The starting design was a 66-residue minibinder that rested two helices against an EVE domain-containing protein from Methanofollis.

Target sequence: MTCWIAVSEEDKWETIREKMVWAVAQRHADTISKVELGDRLLVYIHDLEEPSFLGAFEIASELYINRIPLFSGTEEGYPLRVKLKPAAAFQGPIQVAPLAKELKVLKNIDNWRDELAAQAMRAIPDEDYSRILAASVVPVR

Starting binder: NFFIYIIVKKMAKKLRREIREVKKELRIARKAGDTERIKKLLKKLFKLLEEHLIYEEMREEAEKNQ

Backbone model:
Amino acid sequence: MTCWIAVSEEDKWETIREKMVWAVAQRHADTISKVELGDRLLVYIHDLEEPSFLGAFEIASELYINRIPLFSGTEEGYPLRVKLKPAAAFQGPIQVAPLAKELKVLKNIDNWRDELAAQAMRAIPDEDYSRILAASVVPVR
Amino acid sequence: NFFIYIIVKKMAKKLRREIREVKKELRIARKAGDTERIKKLLKKLFKLLEEHLIYEEMREEAEKNQ
Repeated sequence: MTCWIAVSEEDKWETIREKMVWAVAQRHADTISKVELGDRLLVYIHDLEEPSFLGAFEIASELYINRIPLFSGTEEGYPLRVKLKPAAAFQGPIQVAPLAKELKVLKNIDNWRDELAAQAMRAIPDEDYSRILAASVVPVR
Repeated sequence: NFFIYIIVKKMAKKLRREIREVKKELRIARKAGDTERIKKLLKKLFKLLEEHLIYEEMREEAEKNQ
């Protein structure tokens, strides 16, 4: 089992959540081909005022191709896809800024925004996945 | 057509097995750092995924005509 950060934009988030699909352009073929059924995936929206993780998912299918456009407003079809199912319920966006010092995947704390946005997907240590999920749980007391 | 539906399902299942085998070979090639084999296997993988998409579309069409 591998944990992933998947990087997207604000205008795509509703479609990802509603369709329960993660999709990338053809140029990301090598990376998405490493994704396996049961892997964990965190969707990170980089172009918010406060860049945040908005959802946690489990990979629910093998890699497949679909050339029917997924997102309105773009000509890019994002044909390489996996289906998702929910892995955790977020109480709200989980901002990266308060967590940046604690994430092992981030090598340059002063430039974490550019570092995270540099790749469409990246594998992360299980410890980073757990830390992000721990931030998603709001104490009821 | 029922016979077309069965043939298409069998072909799609064969392609899913082939896709799994290519993914196993990719894991081995990645561990070995064999960049040229990785490139060849990725090309094969996406050719198989394209073929699988064609058979899935044919299966859906055959289901509508039953």

The binder's first helix supplied positive charge: K23 formed salt bridges with target E36 and E62, R27 with E36, and R30 with D30. Its second helix was mostly greasy, laying L42 against target D30, F46 against A29 and L80, L49 against L63 and I65, and L53 against I65, while E50 paired with target R67.

All structures and binding changes here were computed, not measured. Each trial mutated the best design so far, called the reference. Mutated positions belong to the binder, and the residues they touch belong to the target.

The first trial, L49E/E50H, replaced the leucine on L63 and I65 and the glutamate paired with R67. Predicted binding deteriorated sharply, and no reliable pose emerged. Putting a charge on a greasy patch while removing a salt bridge was probably costly.

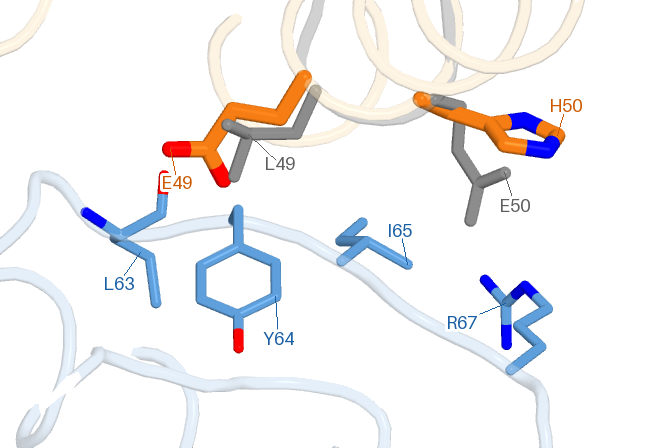
L49E/E50H overlaid on the reference pose near target L63, I65 and R67, with old side chains gray, new ones orange and target residues blue. Throughout, dashed lines are the polar contacts of just the one model drawn; the text follows the consensus of the predictions, so the two can differ.

K23Y/L42Q/F46Y changed the lysine bridging E36 and E62, the leucine on D30 and the phenylalanine on A29 and L80. Predicted affinity fell steeply, leaving the binder's placement uncertain. Tyrosine could not replace the lysine's charge, which may have contributed.

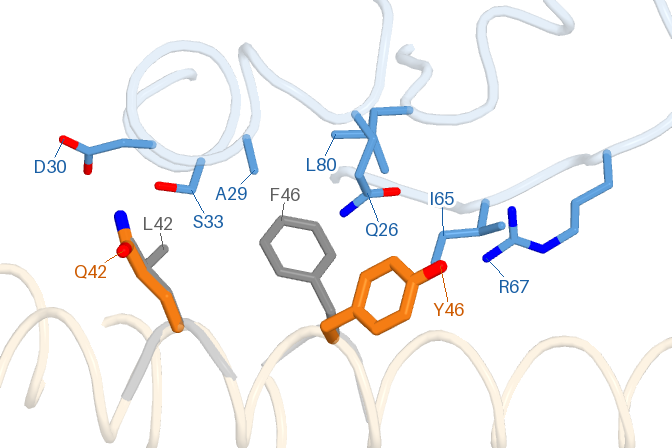
L42Q and F46Y overlaid on the reference pose near target A29, D30 and L80.

R27K/L42W/L49T altered contacts with E36, D30 and the L63/I65 patch, respectively. The modelled binder held the target much less firmly, with no dependable pose. Lysine kept the charge, so bulky tryptophan or small, polar threonine seemed likelier culprits.

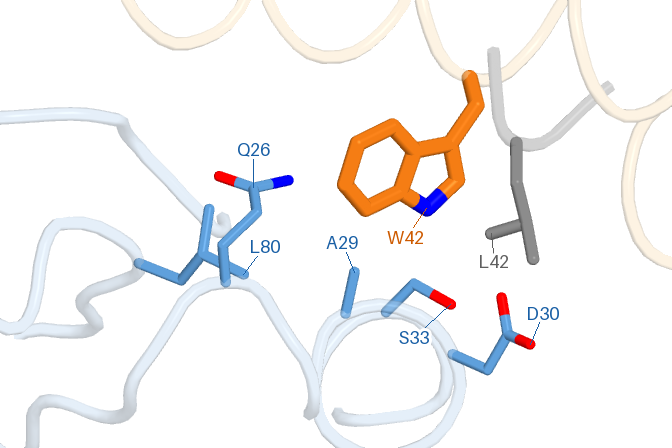
L42W near target A29, D30 and S33.

R27F/R30Q/L53I changed a leucine on I65 and both interface arginines. R27 had paired with E36, while R30 had bridged to D30, hydrogen-bonded to its backbone and to S33, and leaned on K34. The predicted hold loosened greatly, and the pose became uncertain, plausibly because two charge pairs went at once.

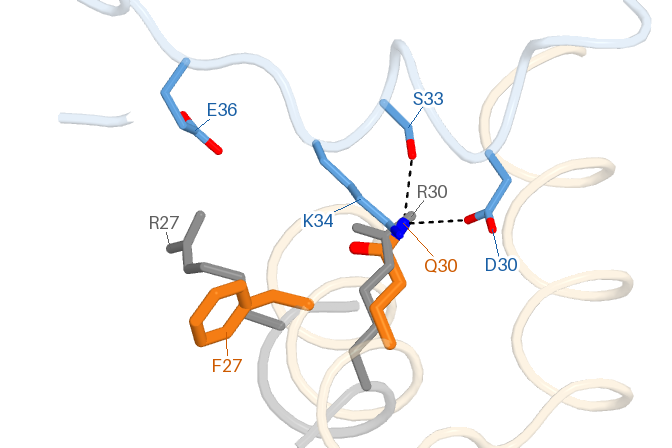
R27F and R30Q near target D30, S33, K34 and E36.

K23M/L42K/L49R replaced the partner of E36 and E62 and the leucines on D30 and L63/I65. Computed binding deteriorated badly, with no convincing placement. Removing charge beside the glutamates and adding it over a hydrophobic patch may both have hurt.

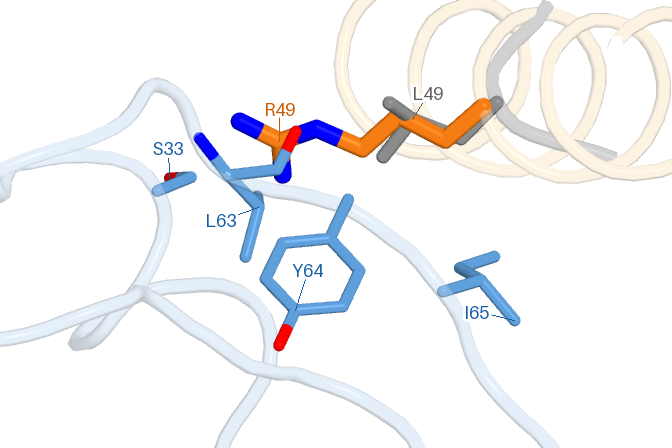
L49R overlaid on the reference pose near target L63, Y64 and I65.

R30H/L49I changed the arginine spanning D30, S33 and K34 and the leucine on L63 and I65. Predicted affinity fell. Histidine hydrogen-bonded to D30 and touched K34, but lost the salt bridge and the bond to S33. Isoleucine kept both of leucine's partners and added Y64, so the shorter, mostly neutral histidine was the more natural suspect.

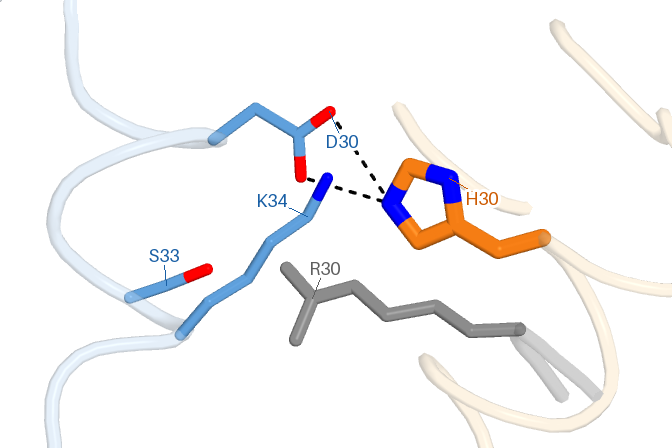
R30H near target D30, S33 and K34.

V8A/F46L trimmed a valine with no lasting target contact and the phenylalanine on A29 and L80. The modelled binder held the target far more firmly, and this became the reference. L46 kept both contacts and added Q26, while A8 stayed off the interface. A smaller hydrophobic side chain perhaps let the helix settle better, though the two mutations were never separated.

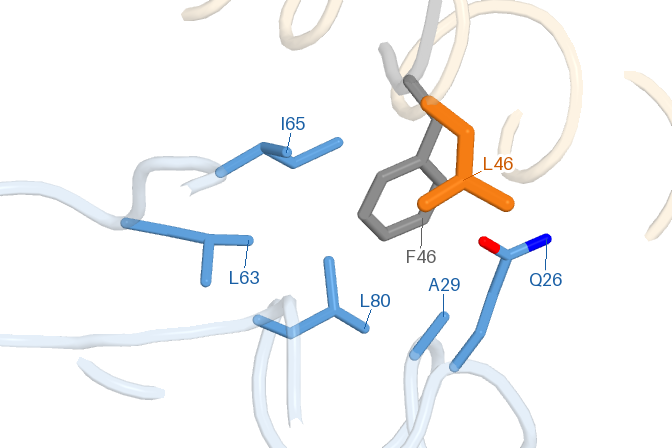
F46L near target Q26, A29 and L80.

K23R/E50Q changed the lysine that now bonded to the V35 backbone as well as E36 and E62, and the glutamate on I65 and R67. The predicted hold loosened drastically, without a trustworthy pose. Glutamine gave up the charge pairing with R67, and arginine's broader tip may have fitted poorly.

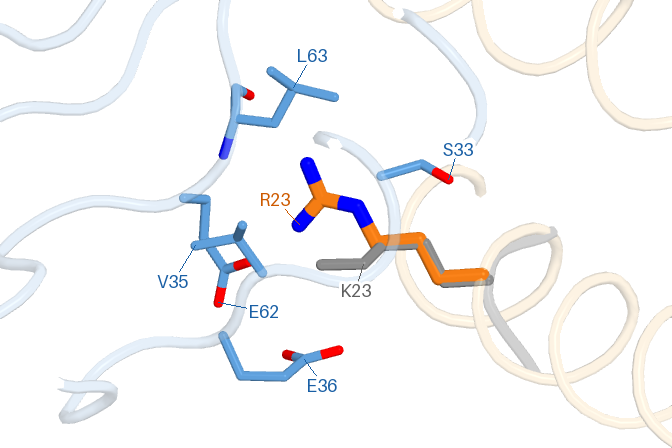
K23R overlaid on the reference pose near target V35, E36 and E62.

I38A/L45Y/L53N replaced an isoleucine grazing D30, a leucine grazing S33 and L63, and the leucine on I65. Predicted binding improved, and the reference now carried these three alongside V8A/F46L. Y45 packed against S33 and L63, N53 stayed on I65, and A38 made no regular contact. Elsewhere, E50 gained packing against R67, R30 eased away from the like charge of K34, and L46 lost Q26 and L80. Tyrosine's longer reach may have helped, but the gain belonged to the trio.

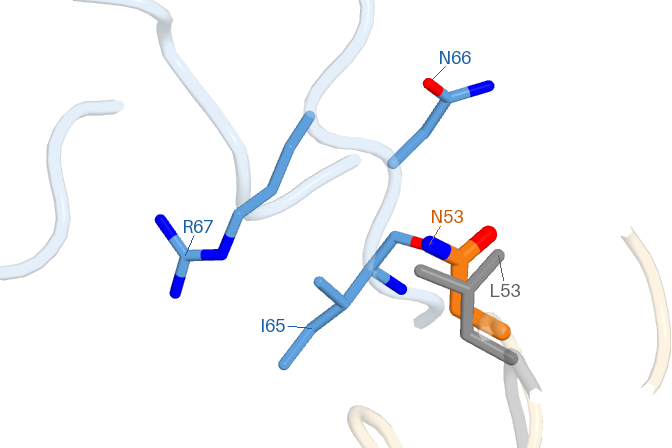
L53N near target I65, N66 and R67.

L46F/L49R restored phenylalanine over A29 and replaced the leucine on L63 and I65. Predicted affinity fell heavily. F46 touched A29, S33, L63 and L80, while R49 bridged to E62 and bonded to the L63 backbone. However, positions 49 and 53 both lost I65, and Y45 lost L63. The new polar contacts apparently could not repay the disrupted packing.

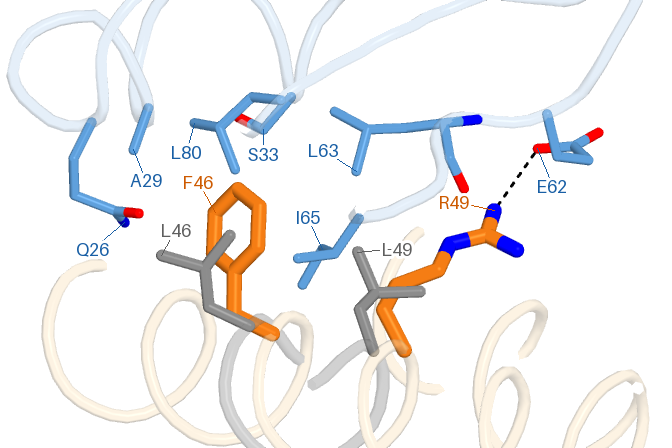
L46F/L49R near target A29, E62, L63, I65 and L80.

L42Q/L46R/L49I changed the three leucines on D30, A29 and L63/I65. The modelled binder held the target much less firmly and found no clear pose. A long, charged arginine probably suited the spot over A29 poorly, although it was not tested alone.

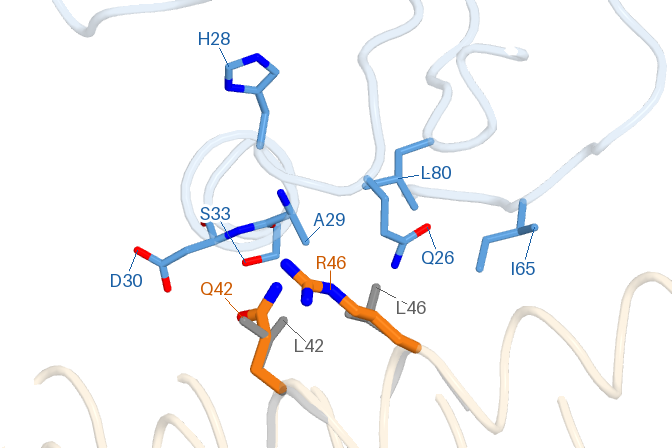
L42Q and L46R overlaid on the reference pose near target A29, D30 and L80.

K43A/Y45L/N53F replaced a lysine without steady contact, the tyrosine on S33 and L63, and the asparagine on I65. The predicted hold was essentially unchanged, and the reference stayed. F53 spread over I65, N66 and R67, but neither A43 nor L45 engaged the target, K23 lost its bridge to E36, and E50 lost packing on R67. Gains and losses may have cancelled.

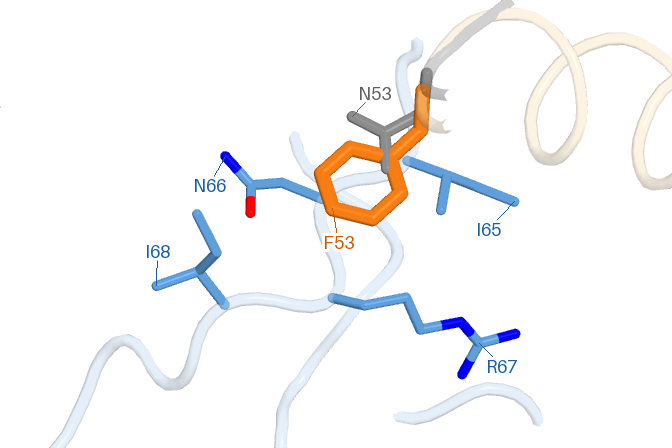
N53F near target I65, N66 and R67.

Y45I/E50I/N53Q changed the residues on S33/L63, I65/R67 and I65, respectively. Computed binding deteriorated severely. I50 and Q53 still touched I65, and L42 picked up A29, but I45 lost the target and the R67 salt bridge vanished. Since the previous trial had tolerated losing the tyrosine, the missing bridge looked the likelier cause.

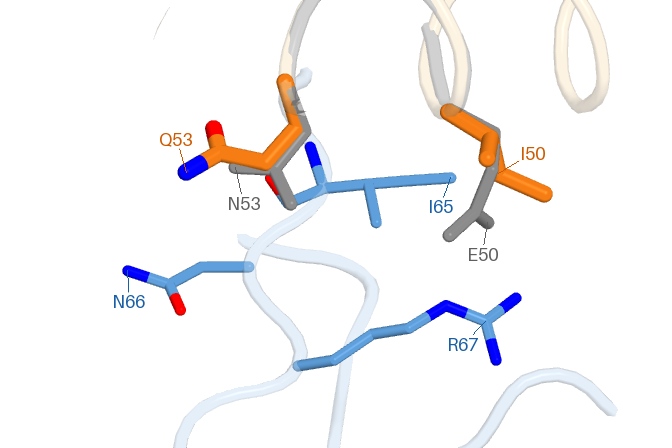
E50I and N53Q near target I65, N66 and R67.

R30E/E50A replaced the charged partners of D30 and R67. Predicted affinity fell. E30 sat near the equally negative D30, and A50 only brushed I65. R27 gained a hydrogen bond to the S33 backbone, which presumably could not offset repulsion and two lost salt bridges.

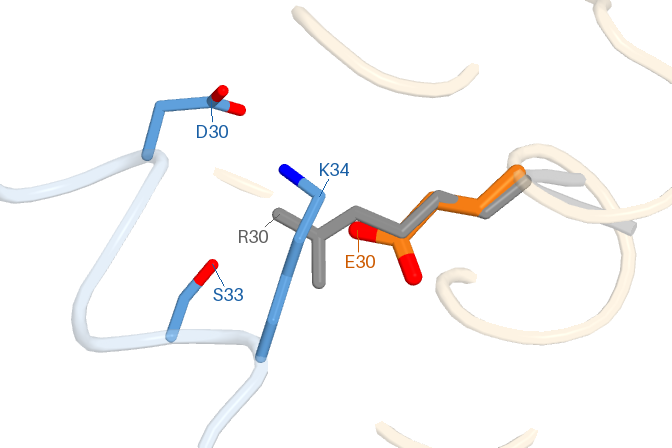
R30E near target D30, S33 and K34.

R30H/L46R changed the arginine on D30, S33 and K34 and the leucine on A29. The modelled binder held the target far less firmly, with its placement unresolved. Each mutation had already appeared in a weaker design, and here both charge pairing and greasy packing probably suffered.

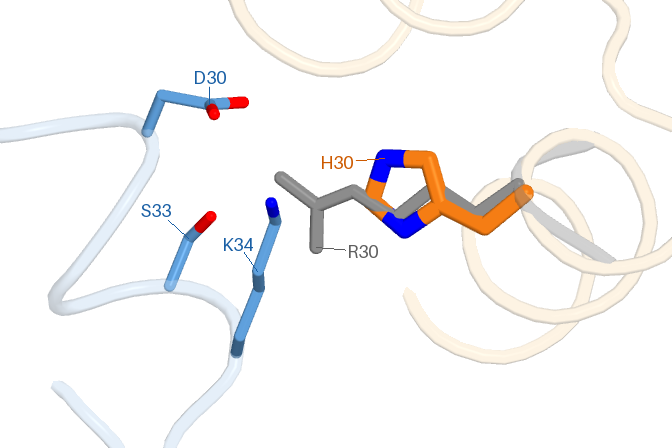
R30H overlaid on the reference pose near target D30, S33 and K34.

R27N/L42R/L46Y altered the contacts with E36, D30 and A29. The predicted hold loosened greatly. N27 kept only a hydrogen bond to E36, R42 bridged to D30, and Y46 bonded to the A29 backbone while packing on A29, S33, L63 and L80. K23 and R30 gained backbone hydrogen bonds, but K23 lost E62 and E50 lost packing on R67. These contacts did not readily explain so large a drop, though weaker pairing with the glutamates may have mattered.

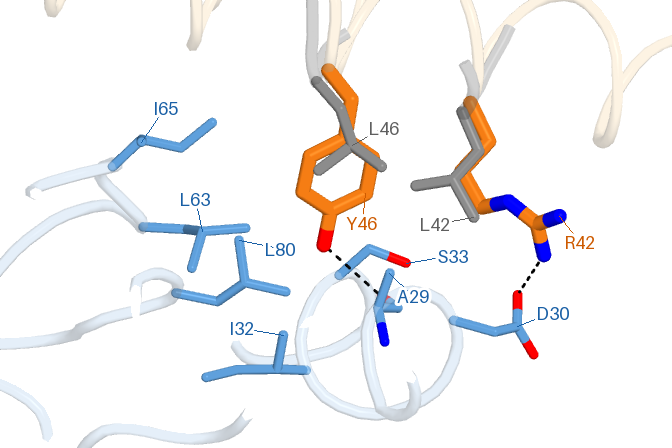
L42R and L46Y near target A29, D30, S33, L63 and L80.

L46R/L49A/E50H replaced the residues on A29, L63/I65 and I65/R67. Predicted binding deteriorated sharply, and no credible pose remained. The second helix had likely given up too much hydrophobic surface along with its salt bridge.

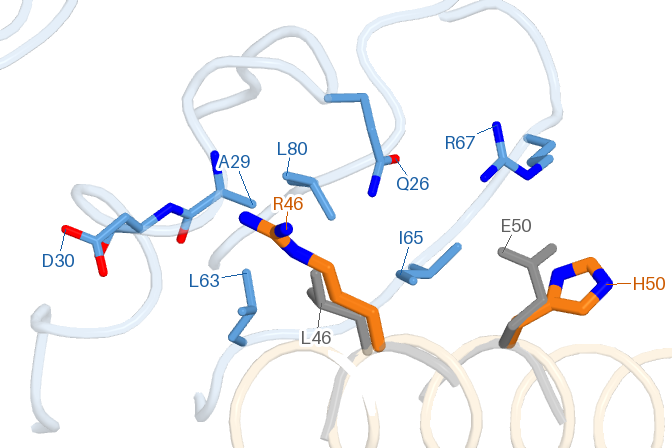
L46R and E50H overlaid on the reference pose near target A29, I65 and R67.

The best design overall came from the ninth trial and carried V8A/I38A/L45Y/F46L/L53N. It had a confidently modelled interface and was predicted to bind far better than the start.

Final binder: NFFIYIIAKKMAKKLRREIREVKKELRIARKAGDTERAKKLLKKYLKLLEEHNIYEEMREEAEKNQ

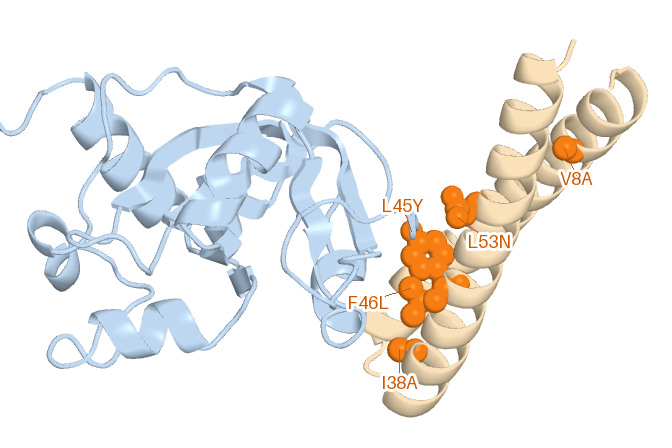
The final complex, with the target pale blue, the binder pale orange and side chains that differ from the start as orange spheres.

Because mutations always came in groups, preferences at single positions remained inferences. The predictions favored charges that complemented the target: K23 and R27 facing E36, with K23 also reaching E62, R30 facing D30, and E50 facing R67. Between these anchors they favored leucines, at 42 against D30, 46 against A29, and 49 across L63 and I65. Tyrosine at 45 added packing on S33 and L63 but appeared dispensable alongside phenylalanine at 53, a position that kept touching I65 with either polar or greasy side chains.

The changes to avoid, by these predictions, were removing or reversing the anchoring charges, putting charged or small residues at 49, and placing arginine or an aromatic ring at 46. Extra contacts did not reliably improve predicted binding when they came at the expense of the existing salt bridges or hydrophobic packing.